# Designing a minibinder for a Macrococcus DUF2922 protein

The target was a DUF2922 domain-containing protein from Macrococcus.

Target sequence: MKNLQMNFLTDTGKNYTFTVNQPKHDLTRETVLSVMESIVNSKYFITTAGVPVSIKSAKLVDKVETILFDLEEK

Starting binder: DKLRKKLIKKALKKIKKIAKLILKLLFPNPLKDAKEVLGSFKDEKNGKYKFRAPDENGEFEEFEISEEEFEKFLKELEEDLKND

Predicted complex (target, then binder):
Amino acid sequence: MKNLQMNFLTDTGKNYTFTVNQPKHDLTRETVLSVMESIVNSKYFITTAGVPVSIKSAKLVDKVETILFDLEEK
Amino acid sequence: DKLRKKLIKKALKKIKKIAKLILKLLFPNPLKDAKEVLGSFKDEKNGKYKFRAPDENGEFEEFEISEEEFEKFLKELEEDLKND
Repeated sequence: MKNLQMNFLTDTGKNYTFTVNQPKHDLTRETVLSVMESIVNSKYFITTAGVPVSIKSAKLVDKVETILFDLEEK
Repeated sequence: DKLRKKLIKKALKKIKKIAKLILKLLFPNPLKDAKEVLGSFKDEKNGKYKFRAPDENGEFEEFEISEEEFEKFLKELEEDLKND
């Protein structure tokens, strides 16, 4: 299962991560940057960590689970 | 306090455009995920949704909308997405 994690710096000096579950499979650096710039430059958004003021990073995280046992399977 | 409500309505139209951009560019099924995107702005402690809007002098300040107002906004966003 893939998640896109977009990390912002807020006006309080904290980080805020906006997570997209199961994003488009063909995302580009430029598309993700464009979205993050729109959030920062619009000024309409506020988060529990504060107002996003700059872009820090973005990453795709791929989670793989290996079930060792599941006693409820039947 | 009708001026404040008009400024908030104007801000919500702009917020809707940006939310639509987020959904169309990042999500494979924007209609399915519209509530998740907007729900990320919910203040879980008071159950209201916080955004910012410029006042009459252009200075941004926080505003809140009720759950009822949010559901109306969400339905408008979903309708816009269906017409794409």

All structures and binding outcomes here are computed predictions, with no measurements behind them.

## The binder's helices and loops

The first design, Phe41Asn, changed a binder loop residue that had rested against the target's Phe45. It was a poorer predicted binder, so the starting binder remained the parent sequence, the best so far and the base for the next mutation. Asn41 only grazed the target's Phe45 and Ile46, and the binder's Phe51 also lost touch with Phe45. A small polar amide was probably a weak substitute for an aromatic ring here.

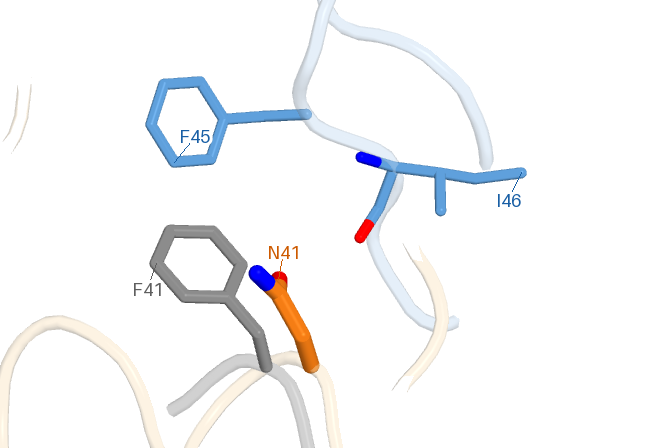
Phe41Asn beside the target's Phe45 and Ile46, with the old side chain gray, the new one orange and target residues blue. Throughout, dashed lines are the polar contacts of just the one model drawn; the text goes by what most predictions agree on, which may be fewer bonds.

Ile22, in the binder's first helix, packed against the target's Val35 and Ile39. Ile22Leu was predicted to be tolerated but brought no gain, and was not kept. Leucine held on to Val35 and traded Ile39 for the target's Phe18, apparently an even exchange of hydrophobic partners.

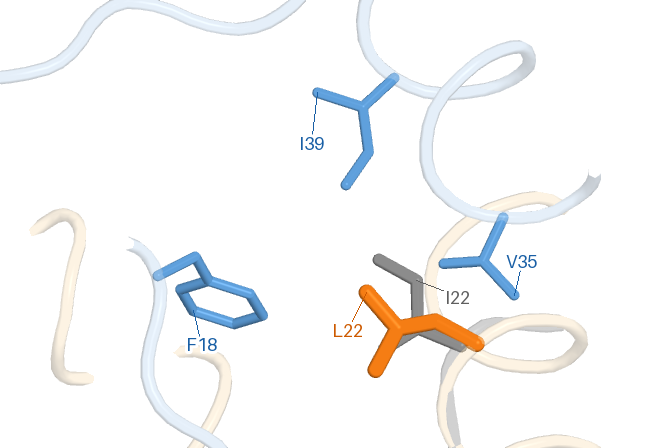
Ile22Leu with the target's Phe18, Val35 and Ile39.

In the second helix, Val37Arg replaced a residue that just brushed the target's Phe18. By the model, this design was less likely to bind, and it was dropped. Arginine made a hydrogen bond to the backbone of the target's Asn21, which may not have repaid the cost of bringing a long, charged side chain near a hydrophobic surface.

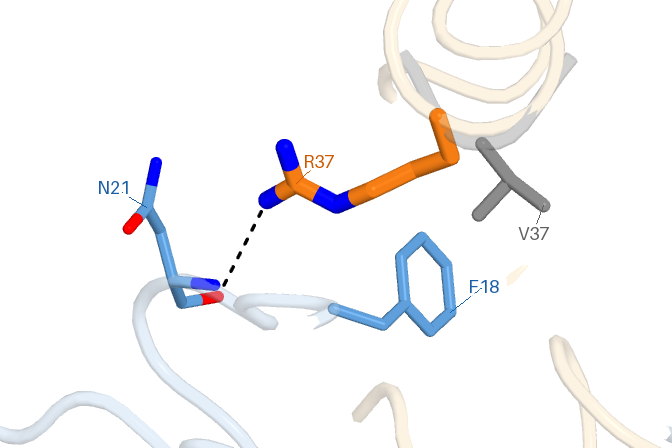
Val37Arg with the target's Phe18 and Asn21.

## Where the first helix ends

The binder's Leu26 nestled among the target's Leu4, Met6, Leu27 and Val35, while its backbone hydrogen-bonded to that of the target's Lys24. Leu26Val was predicted to be damaging and was discarded. Valine kept the backbone bond and Val35 and picked up the target's Val20, but lost Leu4, Met6 and Leu27. It was probably too short to fill the pocket.

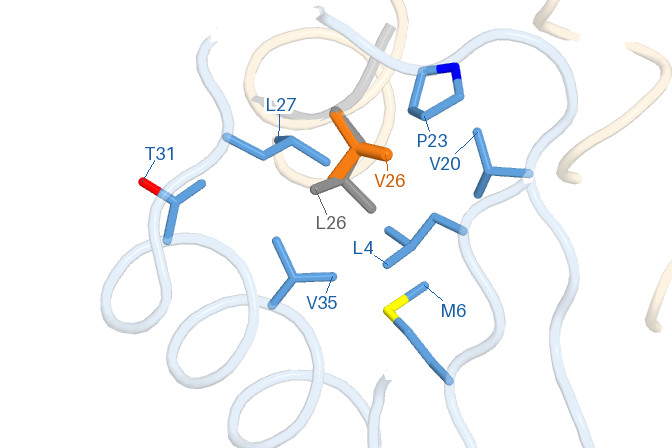
Leu26Val among the target's Leu4, Met6, Val20, Leu27 and Val35.

Next door, Leu25Lys altered a residue lying against the target's Thr31 and Val35. Predicted binding was about the same, and the parent sequence stayed. Lysine kept both contacts, presumably using the hydrocarbon stretch of its side chain.

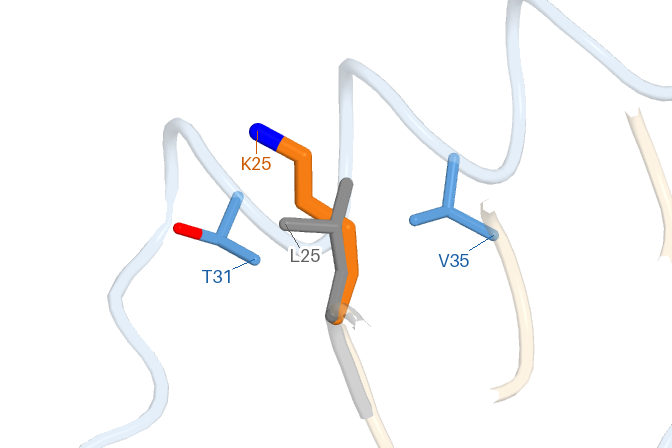
Leu25Lys with the target's Thr31 and Val35.

## Along the first helix and its following loop

The binder's Ile15 touched the target's Tyr44 and Phe45. Ile15Trp gave a poorer predicted binder and was set aside. Tryptophan met the same residues, but the binder's Phe51 lost Phe45 while its Pro54 gained Tyr44. The bulky ring may have disturbed the neighboring packing.

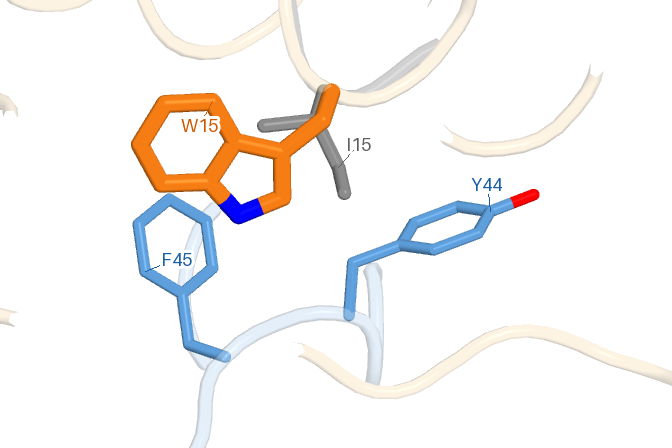
Ile15Trp with the target's Tyr44 and Phe45.

Leu25Met returned to the leucine facing the target's Thr31 and Val35. The mutation was predicted to be neutral and was not adopted. Methionine, flexible and similarly hydrophobic, preserved both contacts.

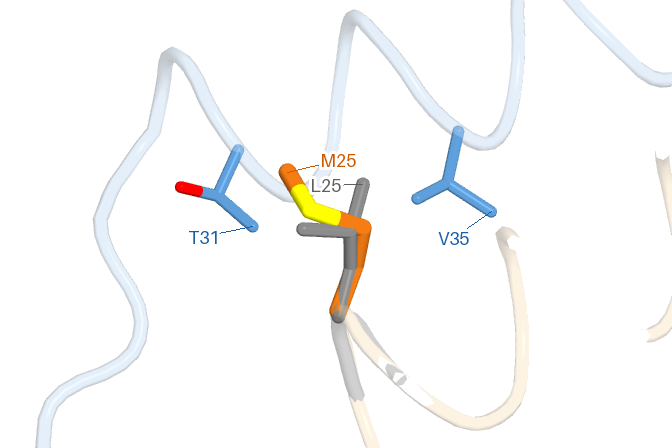
Leu25Met with the target's Thr31 and Val35.

Just past the helix, the binder's Pro28 sat against the target's Pro23 and Lys24. Pro28Ala was about as likely to bind, by the model, so proline stayed. Alanine gave up that packing but formed a backbone hydrogen bond with the target's Gln22. Unlike proline, it has a backbone NH to donate, and the new bond may have offset the loss.

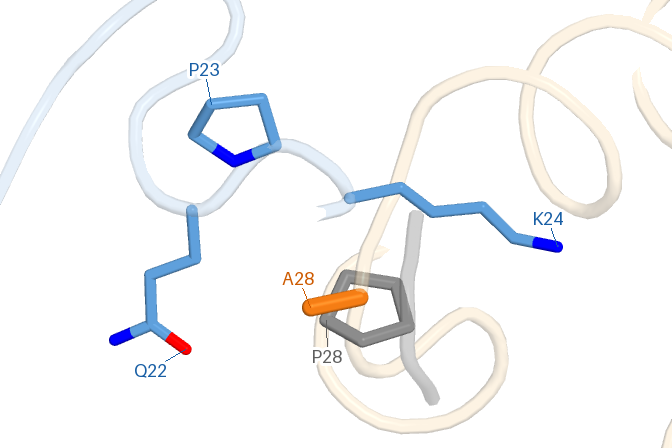
Pro28Ala with the target's Gln22, Pro23 and Lys24.

Leu25Pro put proline in place of the helical leucine touching the target's Thr31 and Val35. This was predicted to be damaging and was not carried forward. Proline retained Val35 but lost Thr31. Since the Pro28Ala design had also lost that contact without harm, the likelier cause was proline's tendency to distort a helix, here right beside the binder's Leu26.

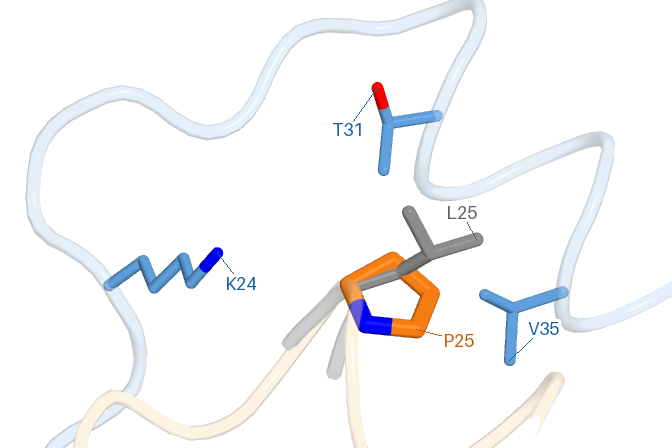
Leu25Pro with the target's Lys24, Thr31 and Val35.

In the binder's loop, Phe27Tyr added a hydroxyl to a ring that leaned on the target's Val20. The design was a better predicted binder and became the parent sequence. Tyrosine still packed against Val20, and no new contact explained the gain. Its hydroxyl may have suited a partly exposed site.

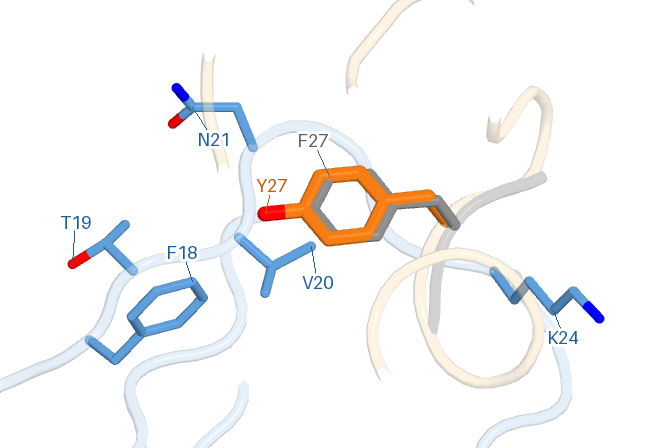
Phe27Tyr near the target's Phe18, Val20, Asn21 and Lys24.

## Around the target's Tyr44 loop

Ala11Met lengthened a first-helix side chain that touched the target's Tyr44. The model made this design less likely to bind than the Phe27Tyr parent sequence, which was retained. Methionine still met Tyr44, but the binder's Ile15 and Ile18 left the target's Phe45, with Ile18 moving onto Ser38 and Ile39. The binder's Arg52 also lost its hydrogen bond to the target's Lys43 backbone. Methionine may have been too large for this spot.

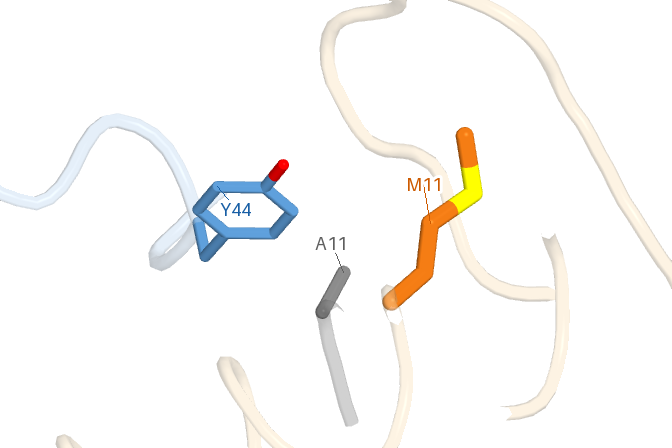
Ala11Met with the target's Tyr44.

On the binder's third strand, Phe60 lay against the target's Lys43 and Tyr44. Phe60Tyr was predicted to be tolerated, without enough benefit to be kept. The ring had the same partners, and its hydroxyl appeared to add little.

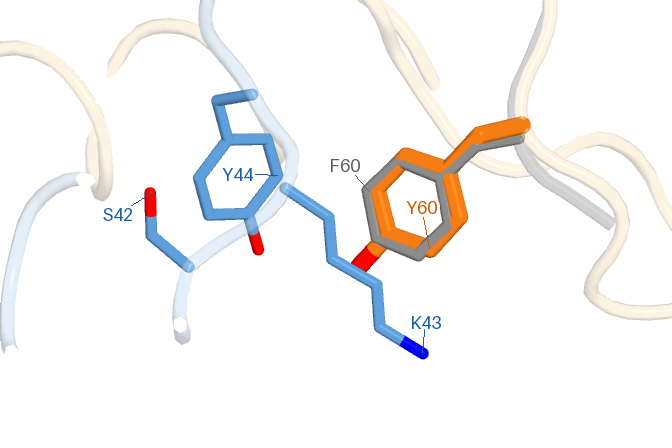
Phe60Tyr with the target's Ser42, Lys43 and Tyr44.

Lys50Glu reversed the charge of a second-strand residue that scarcely reached the target's Ile46. Predicted binding hardly moved, and the parent sequence stood. Glutamate was equally peripheral, suggesting that charge mattered little here.

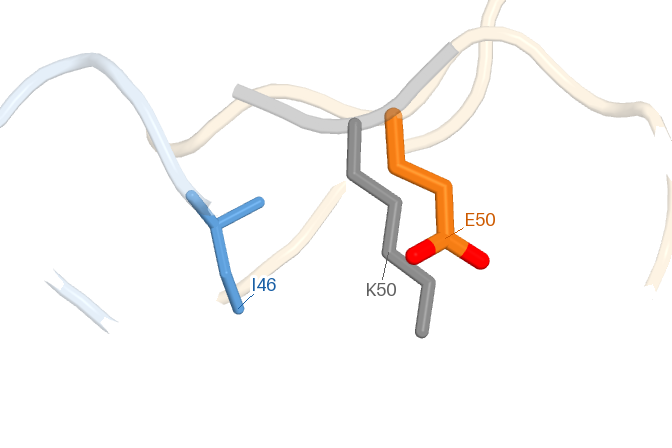
Lys50Glu with the target's Ile46.

## The margins of the interface

Leu25Gln offered the target's Thr31 and Val35 a polar side chain in place of the leucine they had touched. It too was predicted to be neutral and was left behind. Glutamine maintained both contacts, so this position seemed to accept varied side chains as long as they suited a helix.

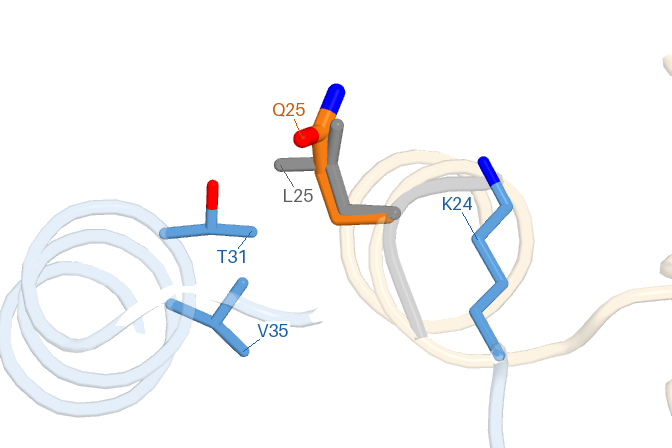
Leu25Gln with the target's Lys24, Thr31 and Val35.

Asp43, on the binder's first strand, had no consistent contact with the target. Asp43Lys was predicted to be advantageous, and joined Phe27Tyr in the parent sequence. The new lysine made no lasting contact either, but the interface shifted. The binder's Ile18 gained the target's Ser38 and Ile39, and its Ile22 gained Phe45. Meanwhile, its Ile15 and Phe41 left Phe45, and its Arg52 lost the bond to the target's Lys43 backbone. Several of these shifts had also accompanied Ala11Met, so they did not explain the gain on their own. The charge reversal may have acted indirectly, through the binder's fold.

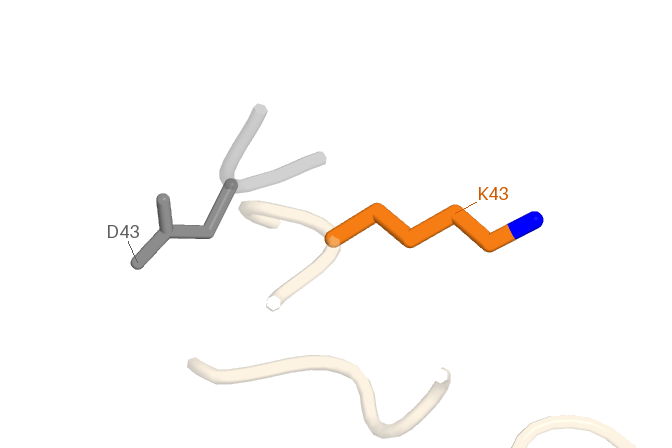
Asp43Lys, with the old binder overlaid on the new pose and no target residue near enough to draw.

Ser40Asn changed a binder loop residue that hydrogen-bonded to the backbone of the target's Ile46. The result was a poorer predicted binder, and serine stayed. Asparagine instead bonded to the target's Tyr16 and packed against Tyr16 and Phe18. Elsewhere, the binder's Glu36 gained hydrogen bonds to the target's Asn21, but its Ile18 lost Ser38 and Ile39, and its Phe60 lost Ile46. The new bonds probably could not compensate for the lost backbone bond and packing.

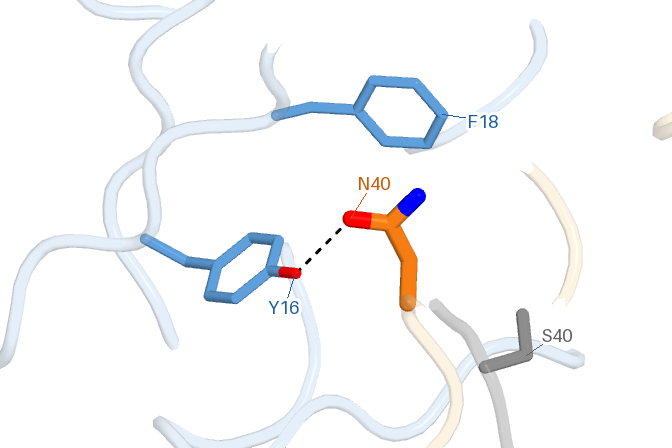
Ser40Asn with the target's Tyr16 and Phe18, the old binder overlaid on the new pose.

## The resulting interface

The best design was Phe27Tyr/Asp43Lys, a far better predicted binder than the starting sequence, with a confidently modelled interface.

Final binder: DKLRKKLIKKALKKIKKIAKLILKLLYPNPLKDAKEVLGSFKKEKNGKYKFRAPDENGEFEEFEISEEEFEKFLKELEEDLKND

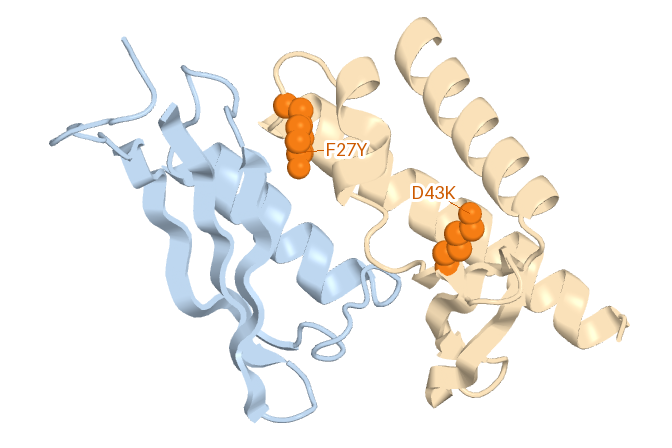
The final complex, with the target pale blue, the binder pale orange and the mutated side chains as orange spheres.

## What this target wants

The predictions favored a hydrophobic first helix. The binder's Leu26 reached into the target's pocket of Leu4, Met6, Val20, Leu27 and Val35, and bonded to the backbone of the target's Lys24. The binder's Ile18, Leu21 and Ile22 covered the surface from the target's Val35 to Phe45, with leucine also acceptable at position 22. Against the target's Tyr44, the model preferred the binder's compact Ala11 and Ile15 to methionine and tryptophan, respectively.

Elsewhere on the binder, the predictions favored tyrosine at 27 against the target's Val20, serine at 40 for the backbone bond to the target's Ile46, and lysine over aspartate at 43. Either phenylalanine or tyrosine served at 60, and positions 25, 28 and 50 allowed some freedom.

The model argued against shortening Leu26 to valine, and against proline at 25, arginine at 37 and asparagine at 40 or 41. A new hydrogen bond alone was no guarantee of better predicted binding.